The target is an HxlR family transcriptional regulator from Mucilaginibacter.

Target sequence: MGMINVNGKVQEATCLQERAAMLDTFEALAGKWKLPILRYLSNRPDEQNTFKKIQRELGAISAKVLTQELKDLETNKLITRTVLPTKPVMVAYRVTQHGLTVIPLTDQIVQWGLNHRTELR

Starting nanobody, numbered sequentially along the chain: QVQLQESGGGLVQPGGSLRLSCAASGSIFSIDFMGWYRQVPGKERELVATINEDGVPNFADSARGRFTISRGNAKNTVYLQMNNLKPEDTAVYYCWSYEEEGGGEGTWGQGTQVTVSS

Backbone model:
């Protein structure tokens, strides 16, 4: 049961509040690639994660799809796009503090997916 | 291929102002960043300012407060308004653009000379 703060008092969320929260989550995180991108970036905080690097390492994602996914993640404040003062000039992508709060969810999603794959065998 | 054409450089006295312009043309997908770098002979090219597709700017410390950056209505043009120019602002100014869909690489213009001298 989810918990919600109303005027400083923490209480259990209603069913409608829980549904609305799930819909907000899907609005921010839905799609095949958003969670894999967040997980990829979160595991590489000390690397210069450029567009080409991300595309290559994820594999089957097109540049068009990756562009849209990165823009959506930035709009939802889950990543940043930063022009670095490097030589040569590069644009790097990083997970924000808010984006890091999603990572425990991805751990549960991965475990469910591995179990699901075994069930379908 | 994106091609960048700069204009607006020249000679100006200390305390003066210049406005640099850069227009992108050619095979354009969607330009995610445009900006300006500068280079003094014998030194490496350094950031002046960038601006993303939503109009959010980023400035080097040396430019913050004196320079403003904007994009034109079609978003394929960038402008750098330079105010209160100082002799240390003398450099070749290069336009830069970046497209994610174009493979995530930047493109440079040919450069325009800015000289601040009495």
């Amino acid at each position: 049961m989810g918990m919600i703060n109303v005027n400083g008092k923490v209480q259990e969320a209603t069913c409608l509040q829980e549904r609305a929260a799930m819909l907000d989550t899907f609005e921010a995180l839905a799609g095949k690639w958003k969670l894999p991108i967040l997980r990829y970036l979160s595991n590489r905080p000390d690397e210069q994660n450029t567009f080409k690097k991300i595309q290559r390492e994820l594999g089957a994602i097109s540049a068009k799809v990756l562009t849209q996914e990165l823009k959506d993640l930035e709009t939802n404040k889950l990543i940043t796009r930063t022009v670095l003062p490097t030589k040569p000039v590069m644009v790097a992508y990083r997970v924000t503090q808010h984006g890091l709060t999603v990572i425990p969810l991805t751990d549960q999603i991965v475990q469910w997916g591995l179990n699901h794959r075994t069930e379908l065998r | 291929q994106v091609q960048l054409q700069e204009s607006g450089g020249g000679l100006v006295q200390p305390g003066g102002s210049l406005r640099l312009s850069c227009a992108a043309s050619g095979s354009i997908f969607s330009i995610d960043f445009m900006g300006w770098y500068r280079q003094v002979p014998g030194k490496e090219r350094e950031l002046v300012a960038t601006i993303n597709e939503d109009g959010v700017p980023n400035f080097a410390d040396s430019a913050r407060g004196r320079f403003t950056i904007s994009r034109g209505n079609a978003k394929n043009t960038v402008y750098l308004q330079m105010n209160n120019l100082k002799p240390e602002d003398t450099a070749v100014y290069y336009c830069w653009s970046y497209e994610e869909e174009g493979g995530g690489e930047g493109t440079w213009g040919q450069g325009t000379q800015v000289t601040v001298s009495s």

All structures and binding outcomes described here are computed, and none has been measured experimentally.

The first variant, D32G in CDR1, increases predicted affinity. Asp32 forms salt bridges with target Lys71 and Arg81, whereas glycine only grazes Arg81. Elsewhere in the binder, Asp54 now pairs with Lys71 and Ile31 packs against target Thr67. Removing an acid may let neighboring residues fit this basic patch better. D32G is carried forward.

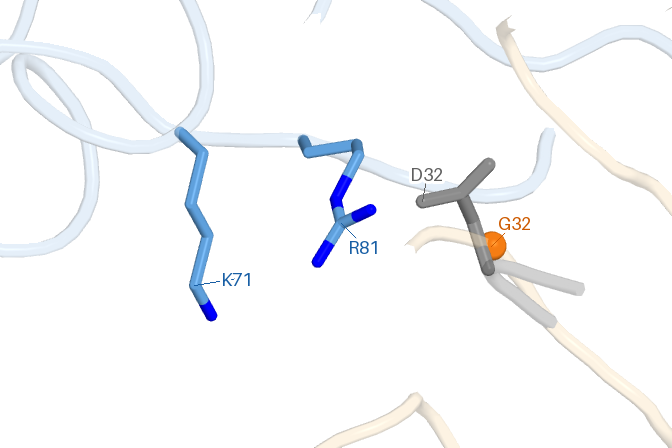
D32G beside Lys71 and Arg81, with the old side chain gray, the new one orange and target residues blue. The close-ups each come from a single predicted structure, whose polar contacts are dashed; the text counts only contacts that most of the models share.

I31R, also in CDR1, is predicted to be neutral. Ile31 rests on target Thr67 and Lys71. Arginine keeps the Lys71 contact and forms a salt bridge with target Glu74, but brings positive charge near Arg81, and binder Glu53 and Asp54 lose their pairing with Lys71. These effects may cancel, and Ile31 stays.

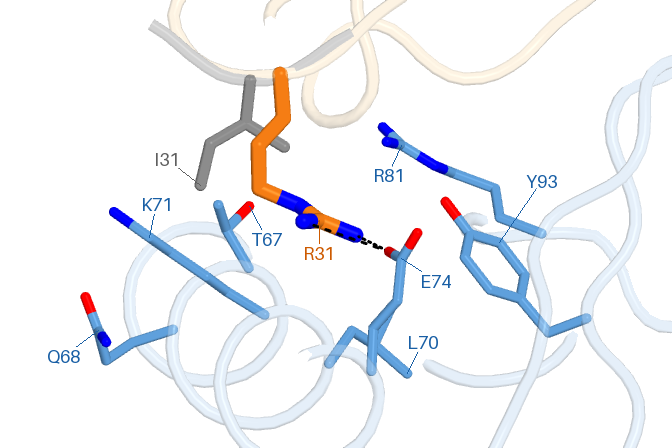
I31R with target residues including Thr67, Lys71, Glu74 and Arg81.

With N52E in CDR2, predicted binding is much weaker. Asn52 makes only marginal contact with target Arg81. An acid might seem suited to that neighbor, but the variant cannot be placed reliably on the target, so its contacts are unknown.

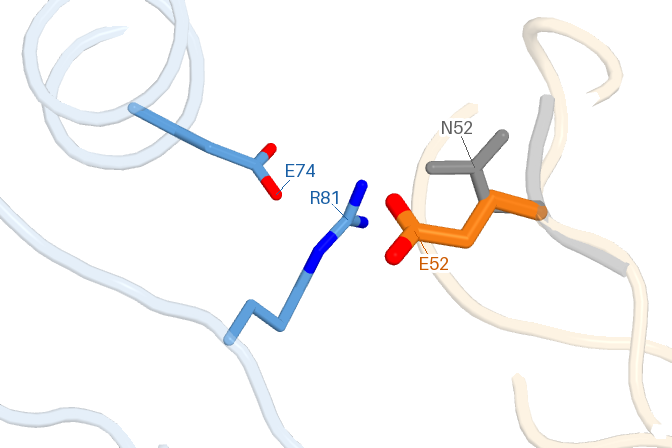
N52E laid onto the earlier design's pose, near Glu74 and Arg81.

N52D is strongly disfavored by the calculation and also yields no dependable complex. Aspartate is about the size of asparagine, which suggests that the trouble with both acids is added charge beside binder Glu53 and Asp54. Asn52 is retained.

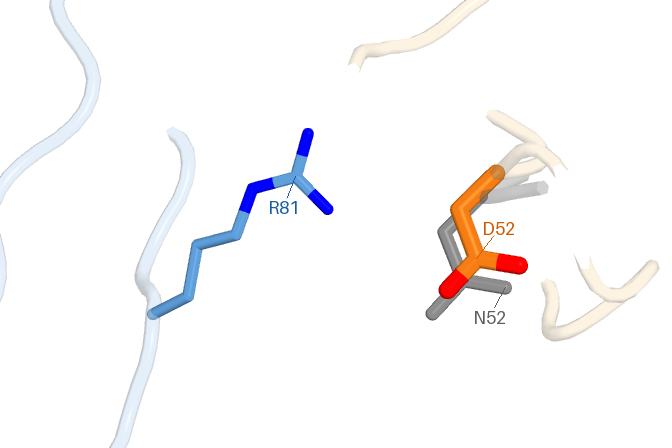
N52D near target Arg81.

For D54N/Y98N, predicted affinity decreases sharply. The mutations remove the CDR2 charge that pairs with target Lys71 and the CDR3 ring that packs on target Val91. The binding mode becomes uncertain, and this variant alone cannot separate the two effects.

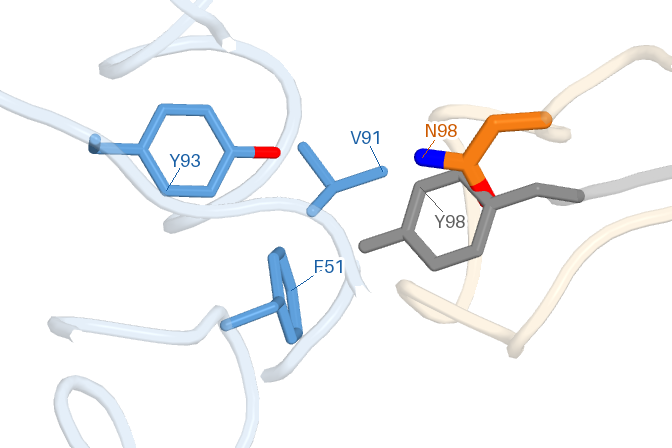
Y98N with target Phe51, Val91 and Tyr93.

E53F in CDR2 is predicted to be highly deleterious. Glu53 forms salt bridges with target Lys71 and Arg81, although it also lies near the acidic Glu74. No reliable complex emerges with phenylalanine, plausibly because a bulky, uncharged ring cannot satisfy these basic side chains.

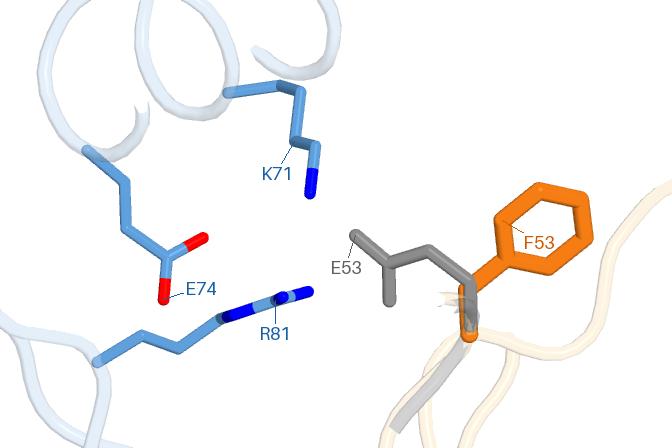
E53F laid onto the earlier design's pose, with Lys71, Glu74 and Arg81.

Predicted binding is weaker with G103D in CDR3. Gly103 just brushes target Lys52, while aspartate packs against it and forms a salt bridge. However, binder Trp96 loses contact with target Val91. The exposed ion pair may be worth less than that packing, or the loop may need glycine's flexibility here.

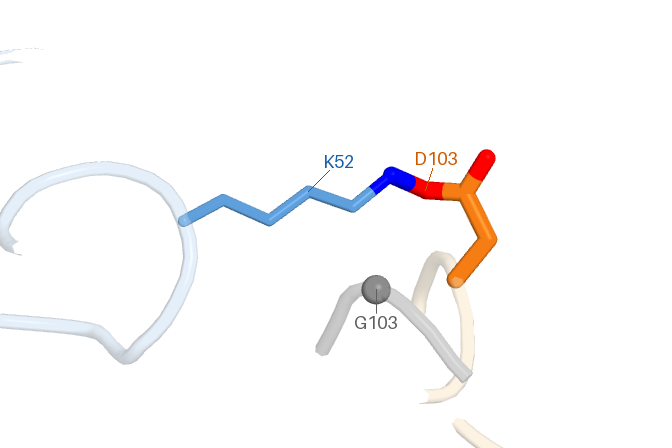
G103D beside target Lys52.

The calculation strongly disfavors F33T in CDR1. Phe33 lies across Arg81, Val83 and Val91 on the target's strands. Threonine is probably too small and polar to cover this surface, and the variant has no well-defined placement.

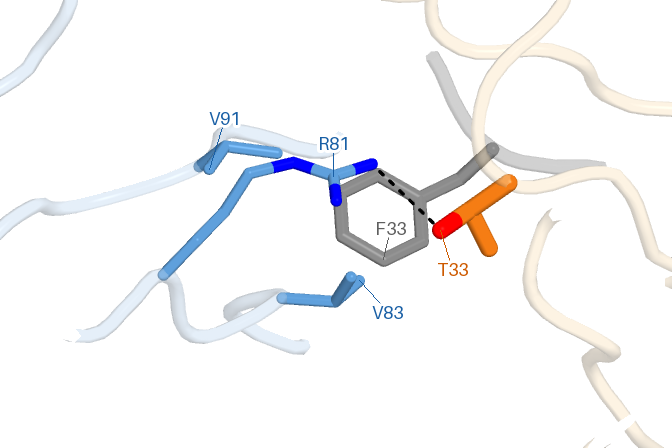
F33T with target Arg81, Val83 and Val91.

Y98S causes a large decrease in predicted affinity. Serine lacks the ring that packs on target Val91, and the complex is no longer modelled convincingly. Both small polar replacements of Tyr98 thus accompany large losses, suggesting that Y98N could account for the earlier double mutant's result.

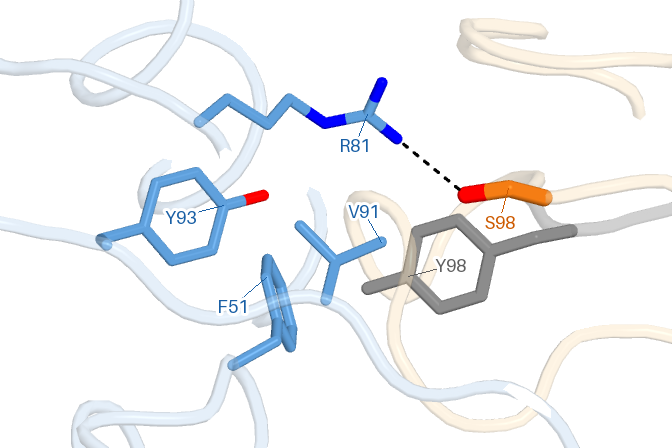
Y98S with target Phe51, Arg81, Val91 and Tyr93.

D54Q leaves predicted binding essentially unchanged. Glutamine gives up the salt bridge to target Lys71 and only skims Thr75, while binder Glu53 also loses its pairing with Lys71. The charge at position 54 therefore appears dispensable, though the best design so far keeps Asp54.

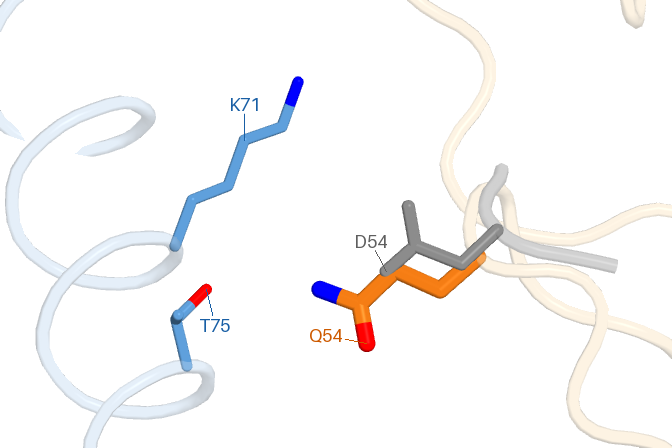
D54Q near target Lys71 and Thr75.

G104I in CDR3 is predicted to be deleterious. Gly104 sits at the edge of contact with target Phe51 and Lys52. Isoleucine packs on target Met90, and binder Glu101 gains a hydrogen bond to Thr67, but Trp96 loses its packing on Val91 and Glu100 its packing on Thr67. A branched hydrophobic side chain may push the loop out of its better fit.

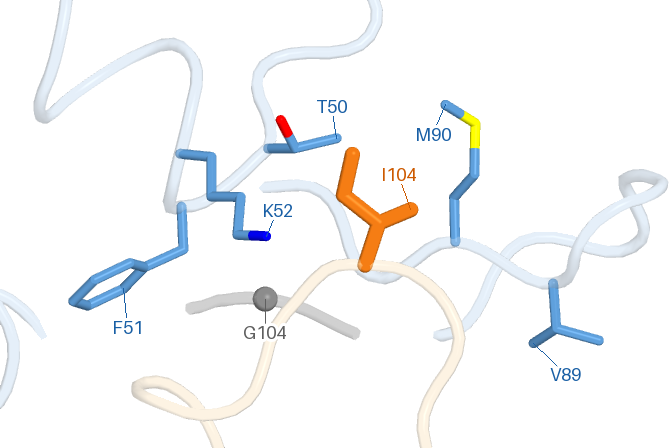
G104I with target Thr50, Phe51, Lys52, Val89 and Met90.

E53D is favored by the calculation. The shorter acid keeps the salt bridges to target Lys71 and Arg81 and remains near Glu74, but no longer packs along Lys71. Binder Ile31 loses contact with Thr67, and Glu100 with Tyr93. The contacts do not explain the gain, although a less flexible side chain may cost less to hold in place. E53D joins D32G in the best design so far.

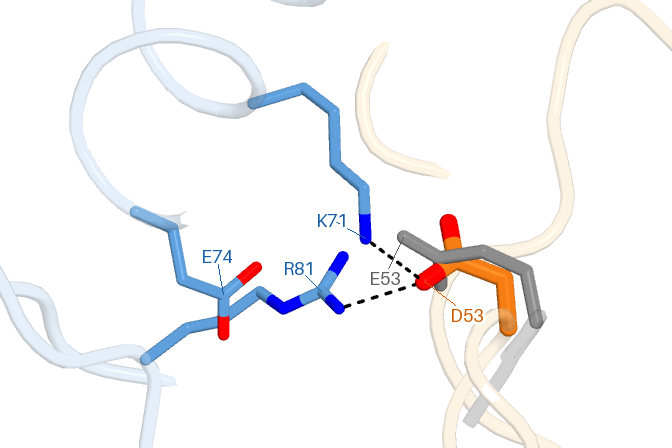
E53D with target Lys71, Glu74 and Arg81.

Predicted affinity increases with the CDR3 pair E99Q/G104D. Position 99 has no persistent target contact before or after, and Gly104 has none in the preceding design. Asp104 hydrogen-bonds to target Thr50 and the backbone of Phe51 and Lys52, and packs against Thr50, Lys52 and Met90. Binder Glu100 regains a hydrogen bond to Tyr93, and Glu101 trades packing on Lys64 and Thr67 for a bond to the Lys64 backbone. A carboxylate can accept hydrogen bonds that isoleucine cannot, making Asp104 a plausible contributor, but neither mutation is tested alone. Both are carried forward.

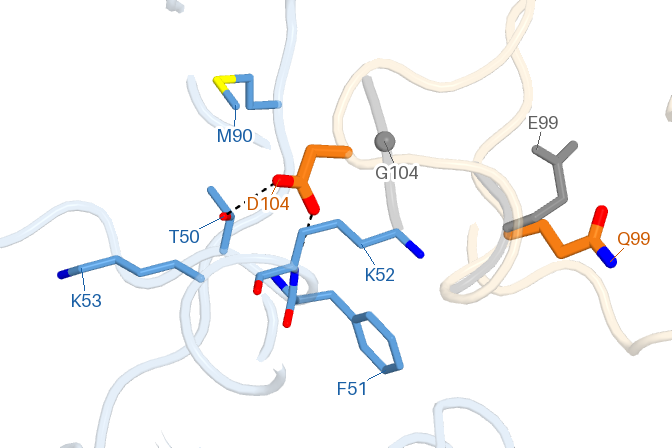
G104D/E99Q with target Thr50, Phe51, Lys52, Lys53 and Met90.

S30N/G106S has no appreciable effect on predicted affinity. Position 30 in CDR1 makes no lasting contact either way, and Ser106 in CDR3 adds only a glancing one with target Val89. Binder Tyr98 gains packing on Met90 and a hydrogen bond to the Val91 backbone, while Trp96 and Glu44 lose packing on Val91 and Lys87, respectively. The changes seem to offset one another, and the pair is not kept.

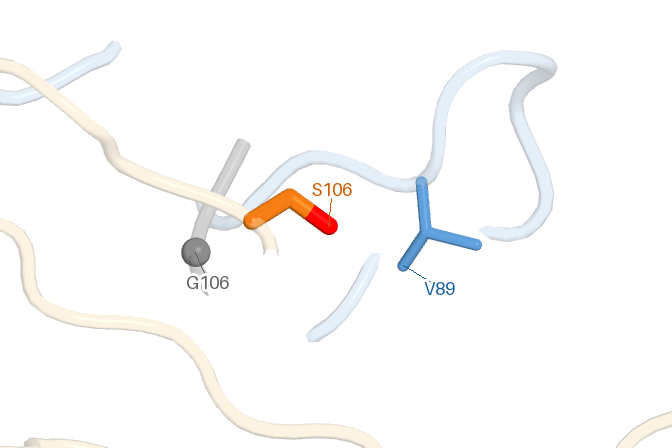
G106S near target Val89.

Predicted binding is far weaker for F33L/D104G. The variant shrinks the side chain covering target Arg81, Val83 and Val91 and removes the hydrogen bonds to target residues 50–52. Its position on the target is left unresolved. Earlier designs bind in the model with Gly104, so loss of the aromatic ring is suspect, as in F33T, but either mutation may contribute.

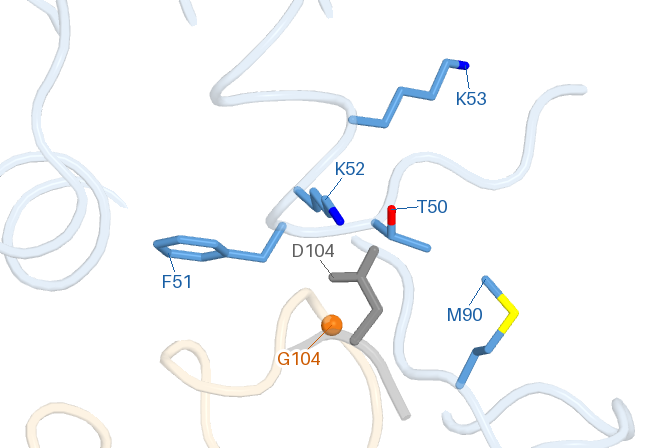
D104G with target Thr50, Phe51, Lys52, Lys53 and Met90.

E105W in CDR3 decreases predicted affinity. Glu105 packs on target Pro88 in the best design so far. Tryptophan keeps that contact and reaches Met90, but binder Asp104 loses its own packing there. The large ring may be displacing a well-placed neighbor, and Glu105 stays.

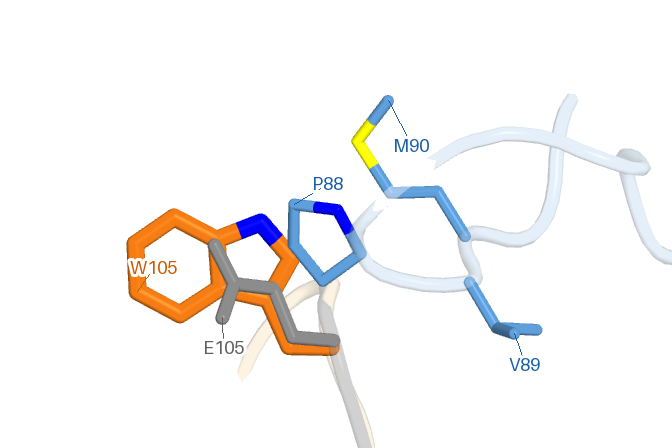
E105W with target Pro88, Val89 and Met90.

The best design overall is D32G/E53D/E99Q/G104D, with a confidently modelled interface and much stronger predicted binding than the starting nanobody.

Final sequence: QVQLQESGGGLVQPGGSLRLSCAASGSIFSIGFMGWYRQVPGKERELVATINDDGVPNFADSARGRFTISRGNAKNTVYLQMNNLKPEDTAVYYCWSYQEEGGDEGTWGQGTQVTVSS

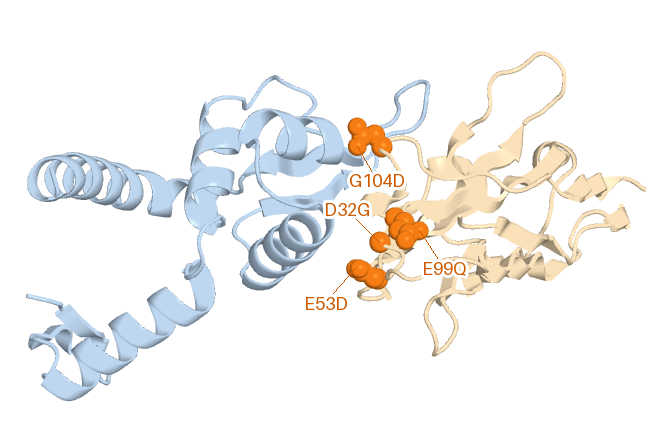
The final complex, with the target pale blue, the binder pale orange and side chains that differ from the start as orange spheres.

For this target, the predictions favor aromatic cover of the surface formed by Val83, Val89 and Val91. Binder Phe33 and Tyr98 appear central, supported by Trp96, Tyr37 and Trp108, which were not varied. The basic Lys71/Arg81 patch favors a short acid at binder position 53, with Glu100 also pairing with Arg81. Glycine is preferred to aspartate at 32, and the charge at 54 seems optional. At target residues 50–52, the predictions favor the hydrogen-bonding Asp104, tested together with Gln99.

The calculations argue against smaller side chains at binder positions 33 and 98, extra acids at 52 and 103, and bulky hydrophobic residues at 53, 104 and 105. A new salt bridge or packing contact is not reliably favored when it disturbs contacts already in place.